# Substitutions in a minibinder against a DUF3558 protein

A phenylalanine on a helix marks this site on a DUF3558 domain-containing protein from Ignavibacteria, beside strands bearing tyrosines and charged residues. All structures and binding effects here come from computation, not experiment.

Target: MKRSLLLLLLTSVLTLLFSCDETEKEKVPEKESKIIKEPAKAIDACSILDKSDIEKIFNTKMKEPKEGRSQEGGINNISFSECSFESDTEGSKIYLSIYIRFSPFNSDAYSTMRSVHNSFKQSGIETYNVDGVGDVAFWGGNQLHVFFDEDYYFIITLLGLRDQYAAIEKSKIVALKIAENIK

Starting binder: MLPRVGEIDPETGEITWLDDARASVPELYADPDWRPVAFAESPDDGDLYQAFRHPDGRIRVIRFRR

A model of the two together, with the target as the first chain:
Amino acid sequence: MKRSLLLLLLTSVLTLLFSCDETEKEKVPEKESKIIKEPAKAIDACSILDKSDIEKIFNTKMKEPKEGRSQEGGINNISFSECSFESDTEGSKIYLSIYIRFSPFNSDAYSTMRSVHNSFKQSGIETYNVDGVGDVAFWGGNQLHVFFDEDYYFIITLLGLRDQYAAIEKSKIVALKIAENIK
Amino acid sequence: MLPRVGEIDPETGEITWLDDARASVPELYADPDWRPVAFAESPDDGDLYQAFRHPDGRIRVIRFRR
Repeated sequence: MKRSLLLLLLTSVLTLLFSCDETEKEKVPEKESKIIKEPAKAIDACSILDKSDIEKIFNTKMKEPKEGRSQEGGINNISFSECSFESDTEGSKIYLSIYIRFSPFNSDAYSTMRSVHNSFKQSGIETYNVDGVGDVAFWGGNQLHVFFDEDYYFIITLLGLRDQYAAIEKSKIVALKIAENIK
Repeated sequence: MLPRVGEIDPETGEITWLDDARASVPELYADPDWRPVAFAESPDDGDLYQAFRHPDGRIRVIRFRR
């Protein structure tokens, strides 16, 4: 990959994440009709779940969601979106990140997840197959990786829970909610 | 091919690859100070990048070959 293109992508994300004082123009989405979600469309990771859904799942107050990078319909019609959530408490902090990739061709979603899974194993990261979410899923590196419905690949990153089985279970709940809302 | 760890110079945006024991992929995922902050695909070659930010301002990436 050319270094300059990657650096532009990462720099943009860093600017957004560095500026916690930065005002993003965001609105609580009004309830719109979600009659049709085209398979070729990017999924907005910050609006696919409401903050209140995340607060219920983790039983804690959350700060406003922070948009990460997104891309809609790039070369080969690949789209992705990232969003992060952080607990708004004095106690133990929870950090949740959601990445959703949509890629409607050549089994790209599945092959991309498989490539990442193999790289985790080659690097000595312990991975576990996870049942009950998506078509194929694995946990590793504080992340749940999910292949869903031919064209979707989710990465759910969760920090702040000490019990790994609880972290996997909460991440599954997040991923299942995303999958419900895509349909 | 094995994943490669790099560090980004925040002023220039250049990546210095950390091929020795200075950093490893498992350590980045295990250390809670290294917060995962982005995942992206290079439009040029399809390599995948997971970026991490440290509270001291350092940025590291893992490059996964497709």

Each design alters the best binder so far, called the working design, and is compared with it.

## Asp47Glu and Tyr49Phe

Q: Is this design likely to gain or lose affinity?

A: Likely to lose it. Neither position, both on the binder's fourth strand, touches the target steadily before or after. The pose shifts, but local contacts do not explain the loss.

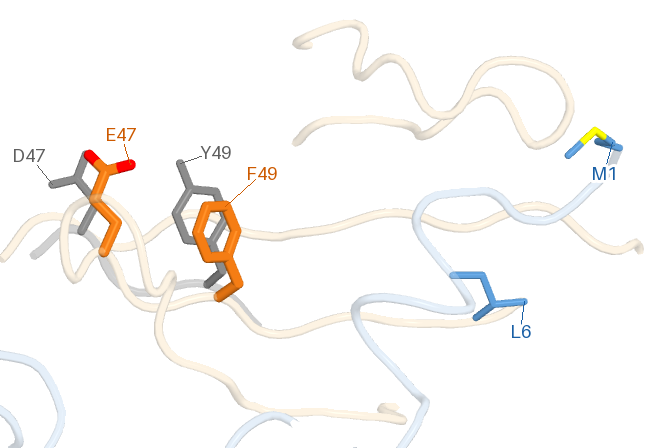
Asp47Glu and Tyr49Phe with target Met1 and Leu6, showing old side chains in gray, new ones in orange and target residues in blue. Throughout, dashed lines are the polar contacts of just the one model drawn; the description keeps to bonds found in a majority of the models.

## Pro36Met and Leu48Lys

Q: How do these substitutions change affinity?

A: They probably lower it sharply, and no reliable pose emerges. In the working design, the binder's strand residue Pro36 makes a backbone hydrogen bond to target Tyr95 and rests on Thr157, while binder Leu48 meets target Thr112. Lysine may bring charge where a nonpolar side chain fits better.

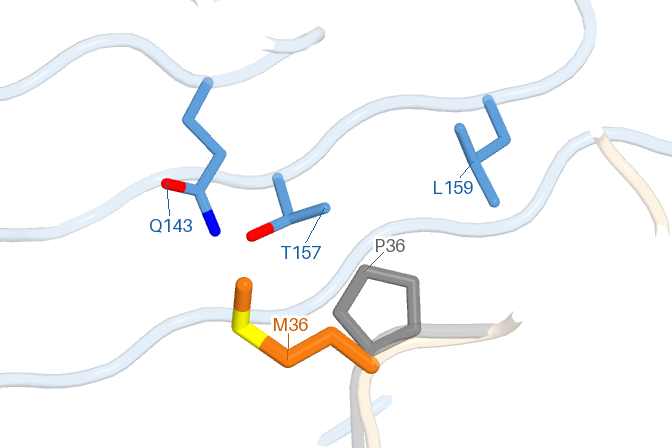
Pro36Met laid onto the earlier pose, with target Gln143, Thr157 and Leu159.

## Leu48Ile and Phe64Tyr

Q: Better binder, worse binder, or equivalent?

A: Predicted to be much worse, with no dependable pose. Binder Phe64, on the fifth strand, normally lies against target Ser119 and Phe120. An added hydroxyl may be hard to bury there, or isoleucine's branching may fit poorly beside target Thr112.

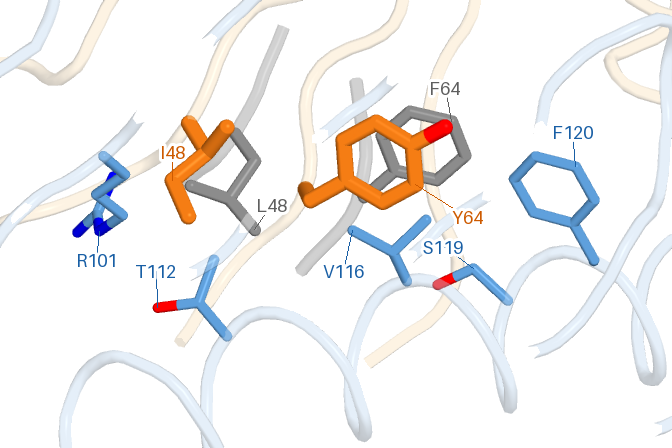
Leu48Ile and Phe64Tyr with target Arg101, Thr112, Val116, Ser119 and Phe120.

## Glu14Pro and Leu48Met

Q: Should affinity rise or fall?

A: It is expected to fall. Methionine keeps leucine's contact with target Thr112, and binder position 14 has no lasting contact either way. Proline may disturb the binder's second strand, though the contacts reveal no cause.

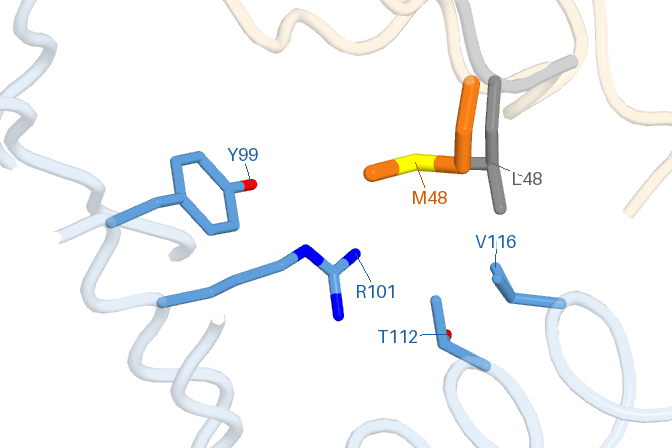
Leu48Met with target Tyr99, Arg101, Thr112 and Val116.

## Arg4Leu and Pro26Glu

Q: What happens to affinity?

A: It probably rises greatly, and this becomes the working design. Binder position 4, on the first strand, stays out of steady contact, and Glu26 in the helix touches target Ile125 as proline did. The pose shifts: binder Arg22 now hydrogen-bonds to the backbone of target Gln122 and leans on Ser123, while binder Pro36 trades target Tyr95 and Thr157 for Leu159. This reseating may explain the gain, but neither substitution can be credited alone.

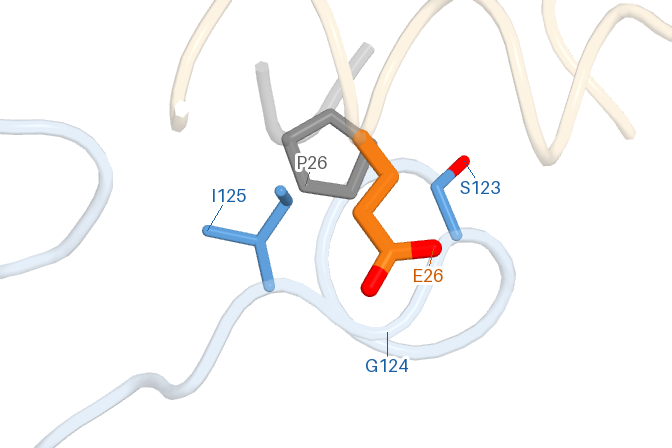
Pro26Glu with target Ser123, Gly124 and Ile125.

## Leu2Phe and Glu11Leu

Q: Is this binder better, worse, or equivalent?

A: Much worse, by prediction. Both positions lie in binder loops. Phenylalanine meets target Gln122 as leucine did, but Leu11 loses glutamate's contact with target Met1. In the shifted pose, binder Arg66 also loses a hydrogen bond to target Ser111.

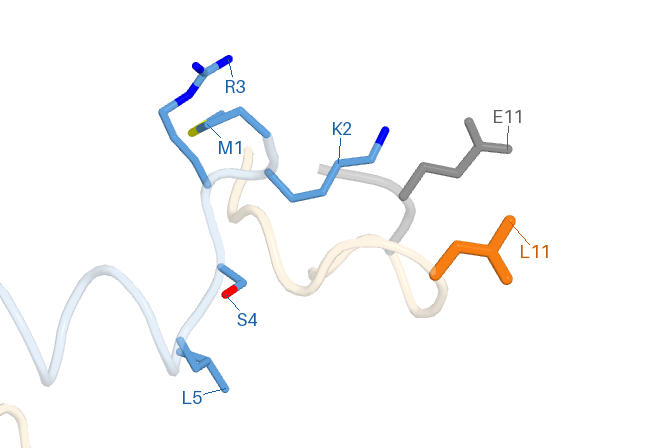
Glu11Leu with target Met1, Lys2, Arg3, Ser4 and Leu5.

## Glu11Val and Ala40Ser

Q: Is a gain or a loss of affinity more likely?

A: A large loss is likely. On the binder's third strand, Ala40 only grazes target Arg69, whereas serine hydrogen-bonds to it and touches Phe80. However, Val11 gives up target Met1, and the pose moves, separating binder Gly46 and Leu48 from target Arg101 and Tyr99. Those losses may outweigh the new bond.

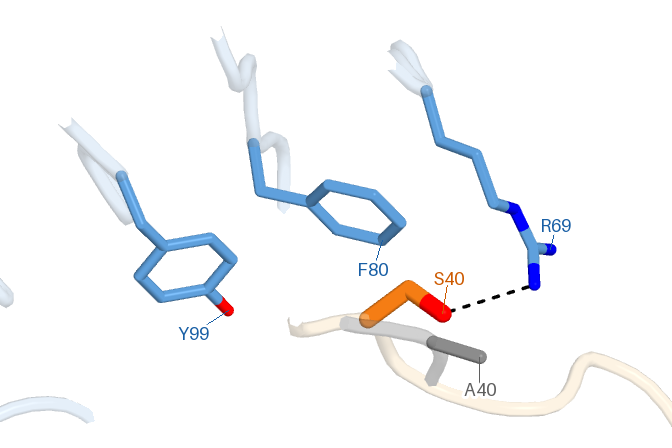
Ala40Ser with target Arg69, Phe80 and Tyr99.

## Val25Ala and Glu41Ser

Q: How does this pair affect affinity?

A: It probably raises it, and both substitutions join the working design. In the binder's helix, alanine only brushes target Ser123, which valine pressed against. On the third strand, Ser41 keeps glutamate's contact with target Phe80 and adds a hydrogen bond to Arg101, so a short polar group may fit better here. The pose also shifts, letting binder Arg65 make a backbone hydrogen bond to target Ser115.

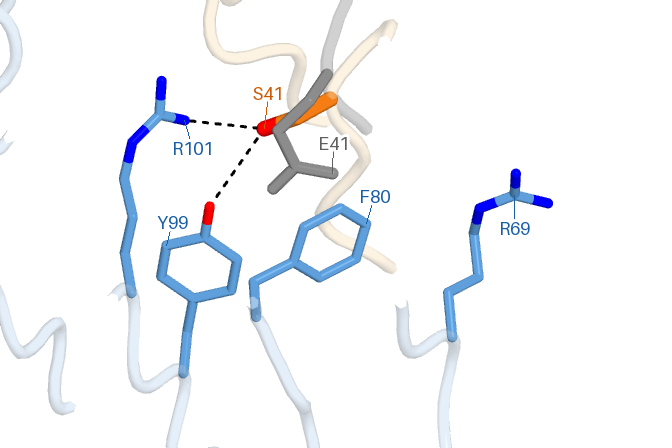
Glu41Ser with target Arg69, Phe80, Tyr99 and Arg101.

## Met1Ser and Arg35Trp

Q: Better, worse, or equivalent as a binder?

A: Predicted to be about equivalent, so neither substitution is kept. At the binder's tip, serine retains a backbone hydrogen bond to target Ser119 but drops the one to Gln122. On the third strand, tryptophan still lies against target Tyr95 and swaps arginine's salt bridge with Glu86 for contact with Leu159. Added nonpolar packing may offset the lost polar bonds.

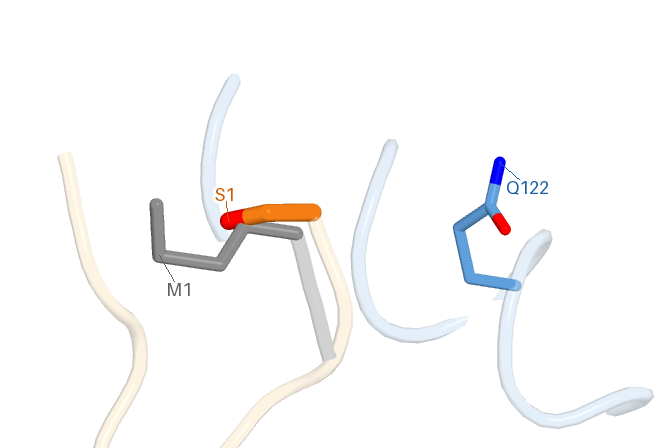
Met1Ser with target Gln122.

## Met1Ile and Pro3Asn

Q: Is this design likely to gain or lose affinity?

A: Likely to lose a great deal, and its pose is uncertain. Binder Pro3 normally rests on target Ser119, and its rigid ring may position the backbone of binder Met1 to bond with target Ser119 and Gln122.

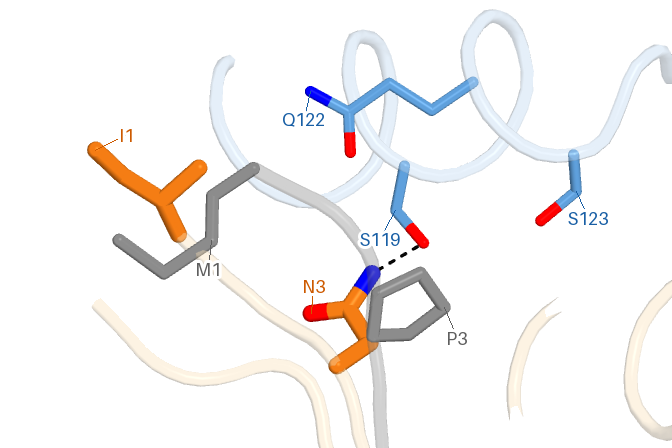
Met1Ile and Pro3Asn with target Ser119, Gln122 and Ser123.

## Phe64His and Arg66Leu

Q: How do these substitutions change affinity?

A: They probably lower it steeply. The smaller, more polar histidine keeps target Val116 and Phe120 but loses Ser119. At the binder's end, leucine still touches target Thr112 but cannot make arginine's hydrogen bond to it or its salt bridge with Asp108. Removing a positive charge near target Arg101 apparently does not compensate.

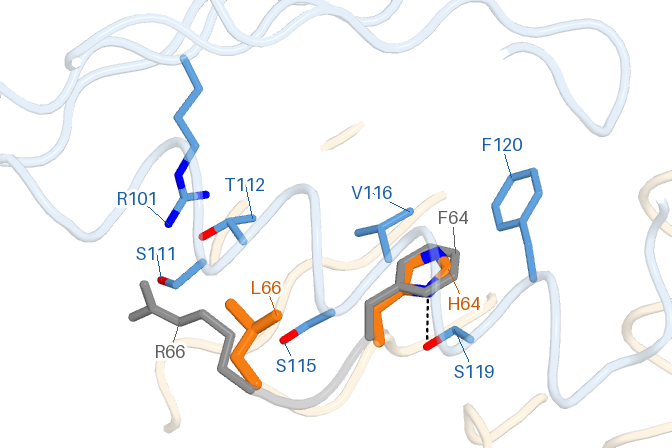
Phe64His and Arg66Leu with target Arg101, Ser111, Thr112, Ser115, Val116, Ser119 and Phe120.

## Pro3Tyr and Glu26Gln

Q: Better binder, worse binder, or equivalent?

A: Expected to be far worse. Tyrosine keeps target Ser119 and adds a hydrogen bond to Gln122, while glutamine rests on target Ser123, which glutamate only skims. Yet the pose shifts, and binder Met1 and Leu2 lose their backbone bonds to the target helix, again suggesting that proline organizes this loop.

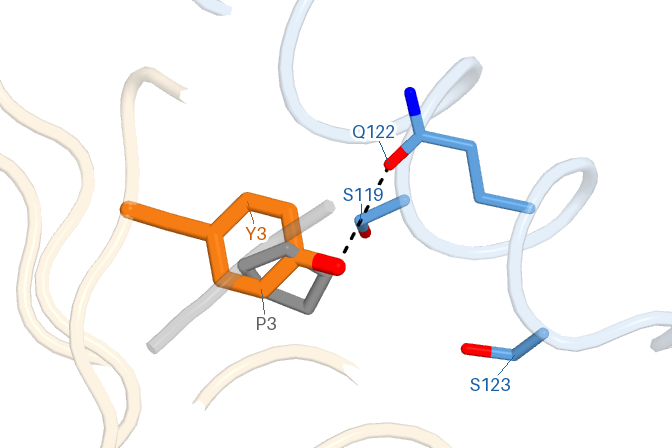
Pro3Tyr with target Ser119, Gln122 and Ser123.

## Asp45Leu and Phe64Tyr

Q: Should affinity rise or fall?

A: It is predicted to fall sharply, with no trustworthy pose. The binder's loop residue Asp45 hardly reaches target Asn76, whereas binder Phe64 sits against target Val116, Ser119 and Phe120. This repeat setback with tyrosine suggests its hydroxyl is unwelcome in that largely nonpolar patch, though it is never tested alone.

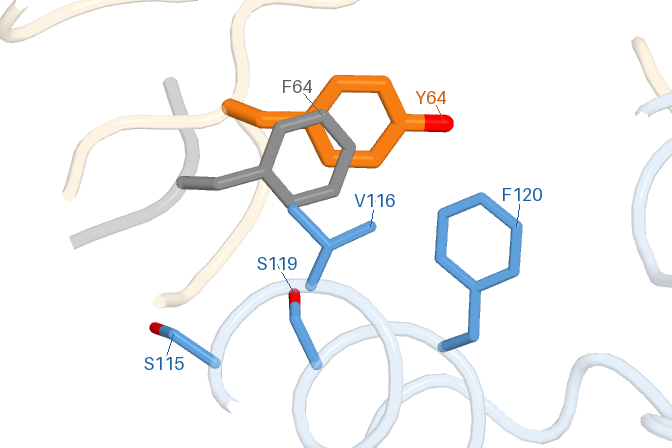
Phe64Tyr with target Ser115, Val116, Ser119 and Phe120.

## Glu26Ala and Gly46Glu

Q: What happens to affinity?

A: It probably drops a long way. Binder position 26 touches the target only lightly either way. At position 46, on the fourth strand, glutamate loses glycine's backbone hydrogen bond to target Arg101 and forms no salt bridge in return. The pose shifts and binder Ser41 leaves target Phe80, perhaps because a side chain at 46 does not fit.

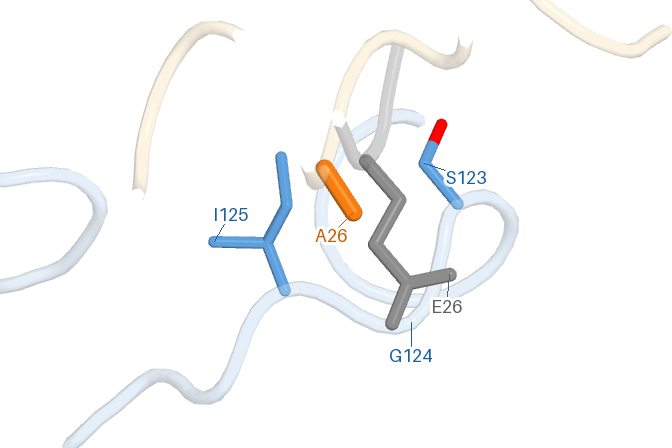
Glu26Ala with target Ser123, Gly124 and Ile125.

## Glu26Asp and Leu48Phe

Q: Is this binder better, worse, or equivalent?

A: Far worse in the prediction, which yields no convincing pose. Binder Leu48 fits against target Tyr99 and Thr112, where a ring may be too bulky. Aspartate, a poorer helix former than glutamate, could also unsettle the binder's helix.

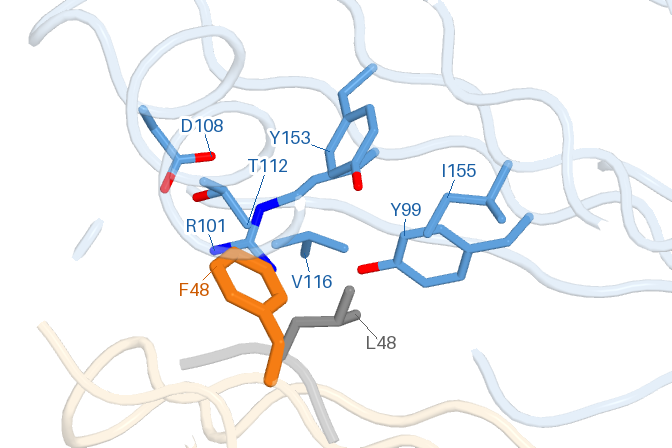
Leu48Phe laid onto the earlier pose, with target Tyr99, Arg101, Asp108, Thr112, Val116, Tyr153 and Ile155.

## Arg22Gln and Arg65Met

Q: Is a gain or a loss of affinity more likely?

A: A large loss is likely. Gln22, in the binder's helix, keeps arginine's contacts with target Gln122 and Ser123, and Met65, in the end loop, keeps the backbone bond to target Ser115. The pose shifts and binder Arg66 loses packing against target Thr112, but the contacts explain little of the drop.

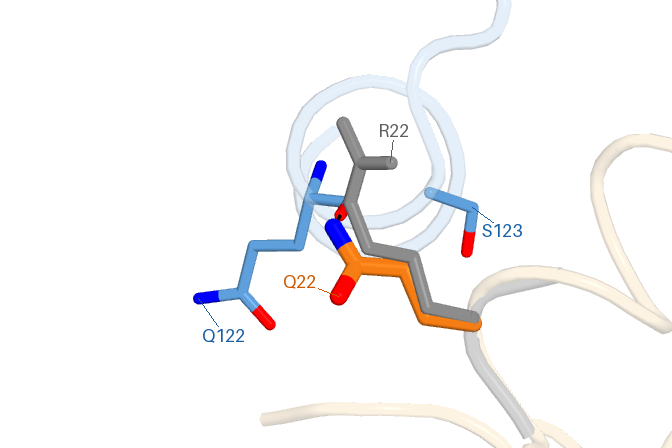
Arg22Gln with target Gln122 and Ser123, the old binder laid onto the new pose.

## Arg4Leu, Val25Ala, Pro26Glu and Glu41Ser together

The best design overall carries these substitutions. It is predicted to bind far better than the starting binder, with a confidently modelled interface.

Final binder: MLPLVGEIDPETGEITWLDDARASAEELYADPDWRPVAFASSPDDGDLYQAFRHPDGRIRVIRFRR

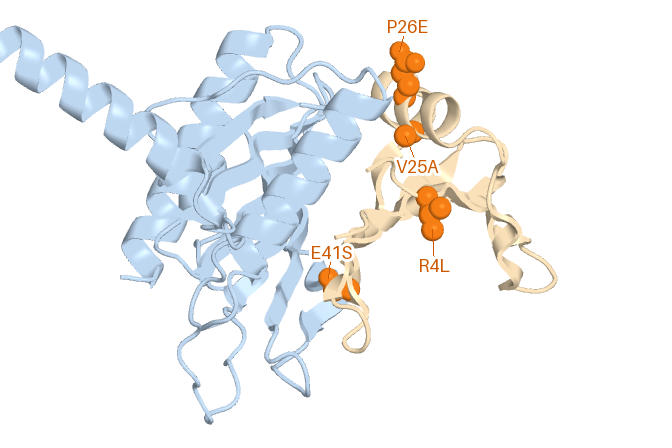
The final complex, with the target pale blue, the binder pale orange and the changed side chains as orange spheres.

## What the target wants

The predictions favor aromatic binder residues around target Phe120, namely Tyr29 and Phe64, with Phe39 against target Tyr99 and Ile155 and a leucine at 48 against target Tyr99 and Thr112. Near target Arg101, they favor small binder residues, Ser41 and Gly46. Along the target helix, they favor binder Pro3 beside the backbone bonds of Met1 and Leu2, Arg22 at target Gln122, and Arg66 paired with target Asp108. Binder Gln50 adds a hydrogen bond to target Gln143, while position 35 appears to accept arginine or tryptophan.

They disfavor polar rings at binder position 64, a side chain at 46, and replacing Pro3, Glu11, Glu26 or Leu48, although every substitution comes paired, so individual blame is inferred. Above all, they disfavor gaining a local hydrogen bond at the cost of contacts that hold the wider pose.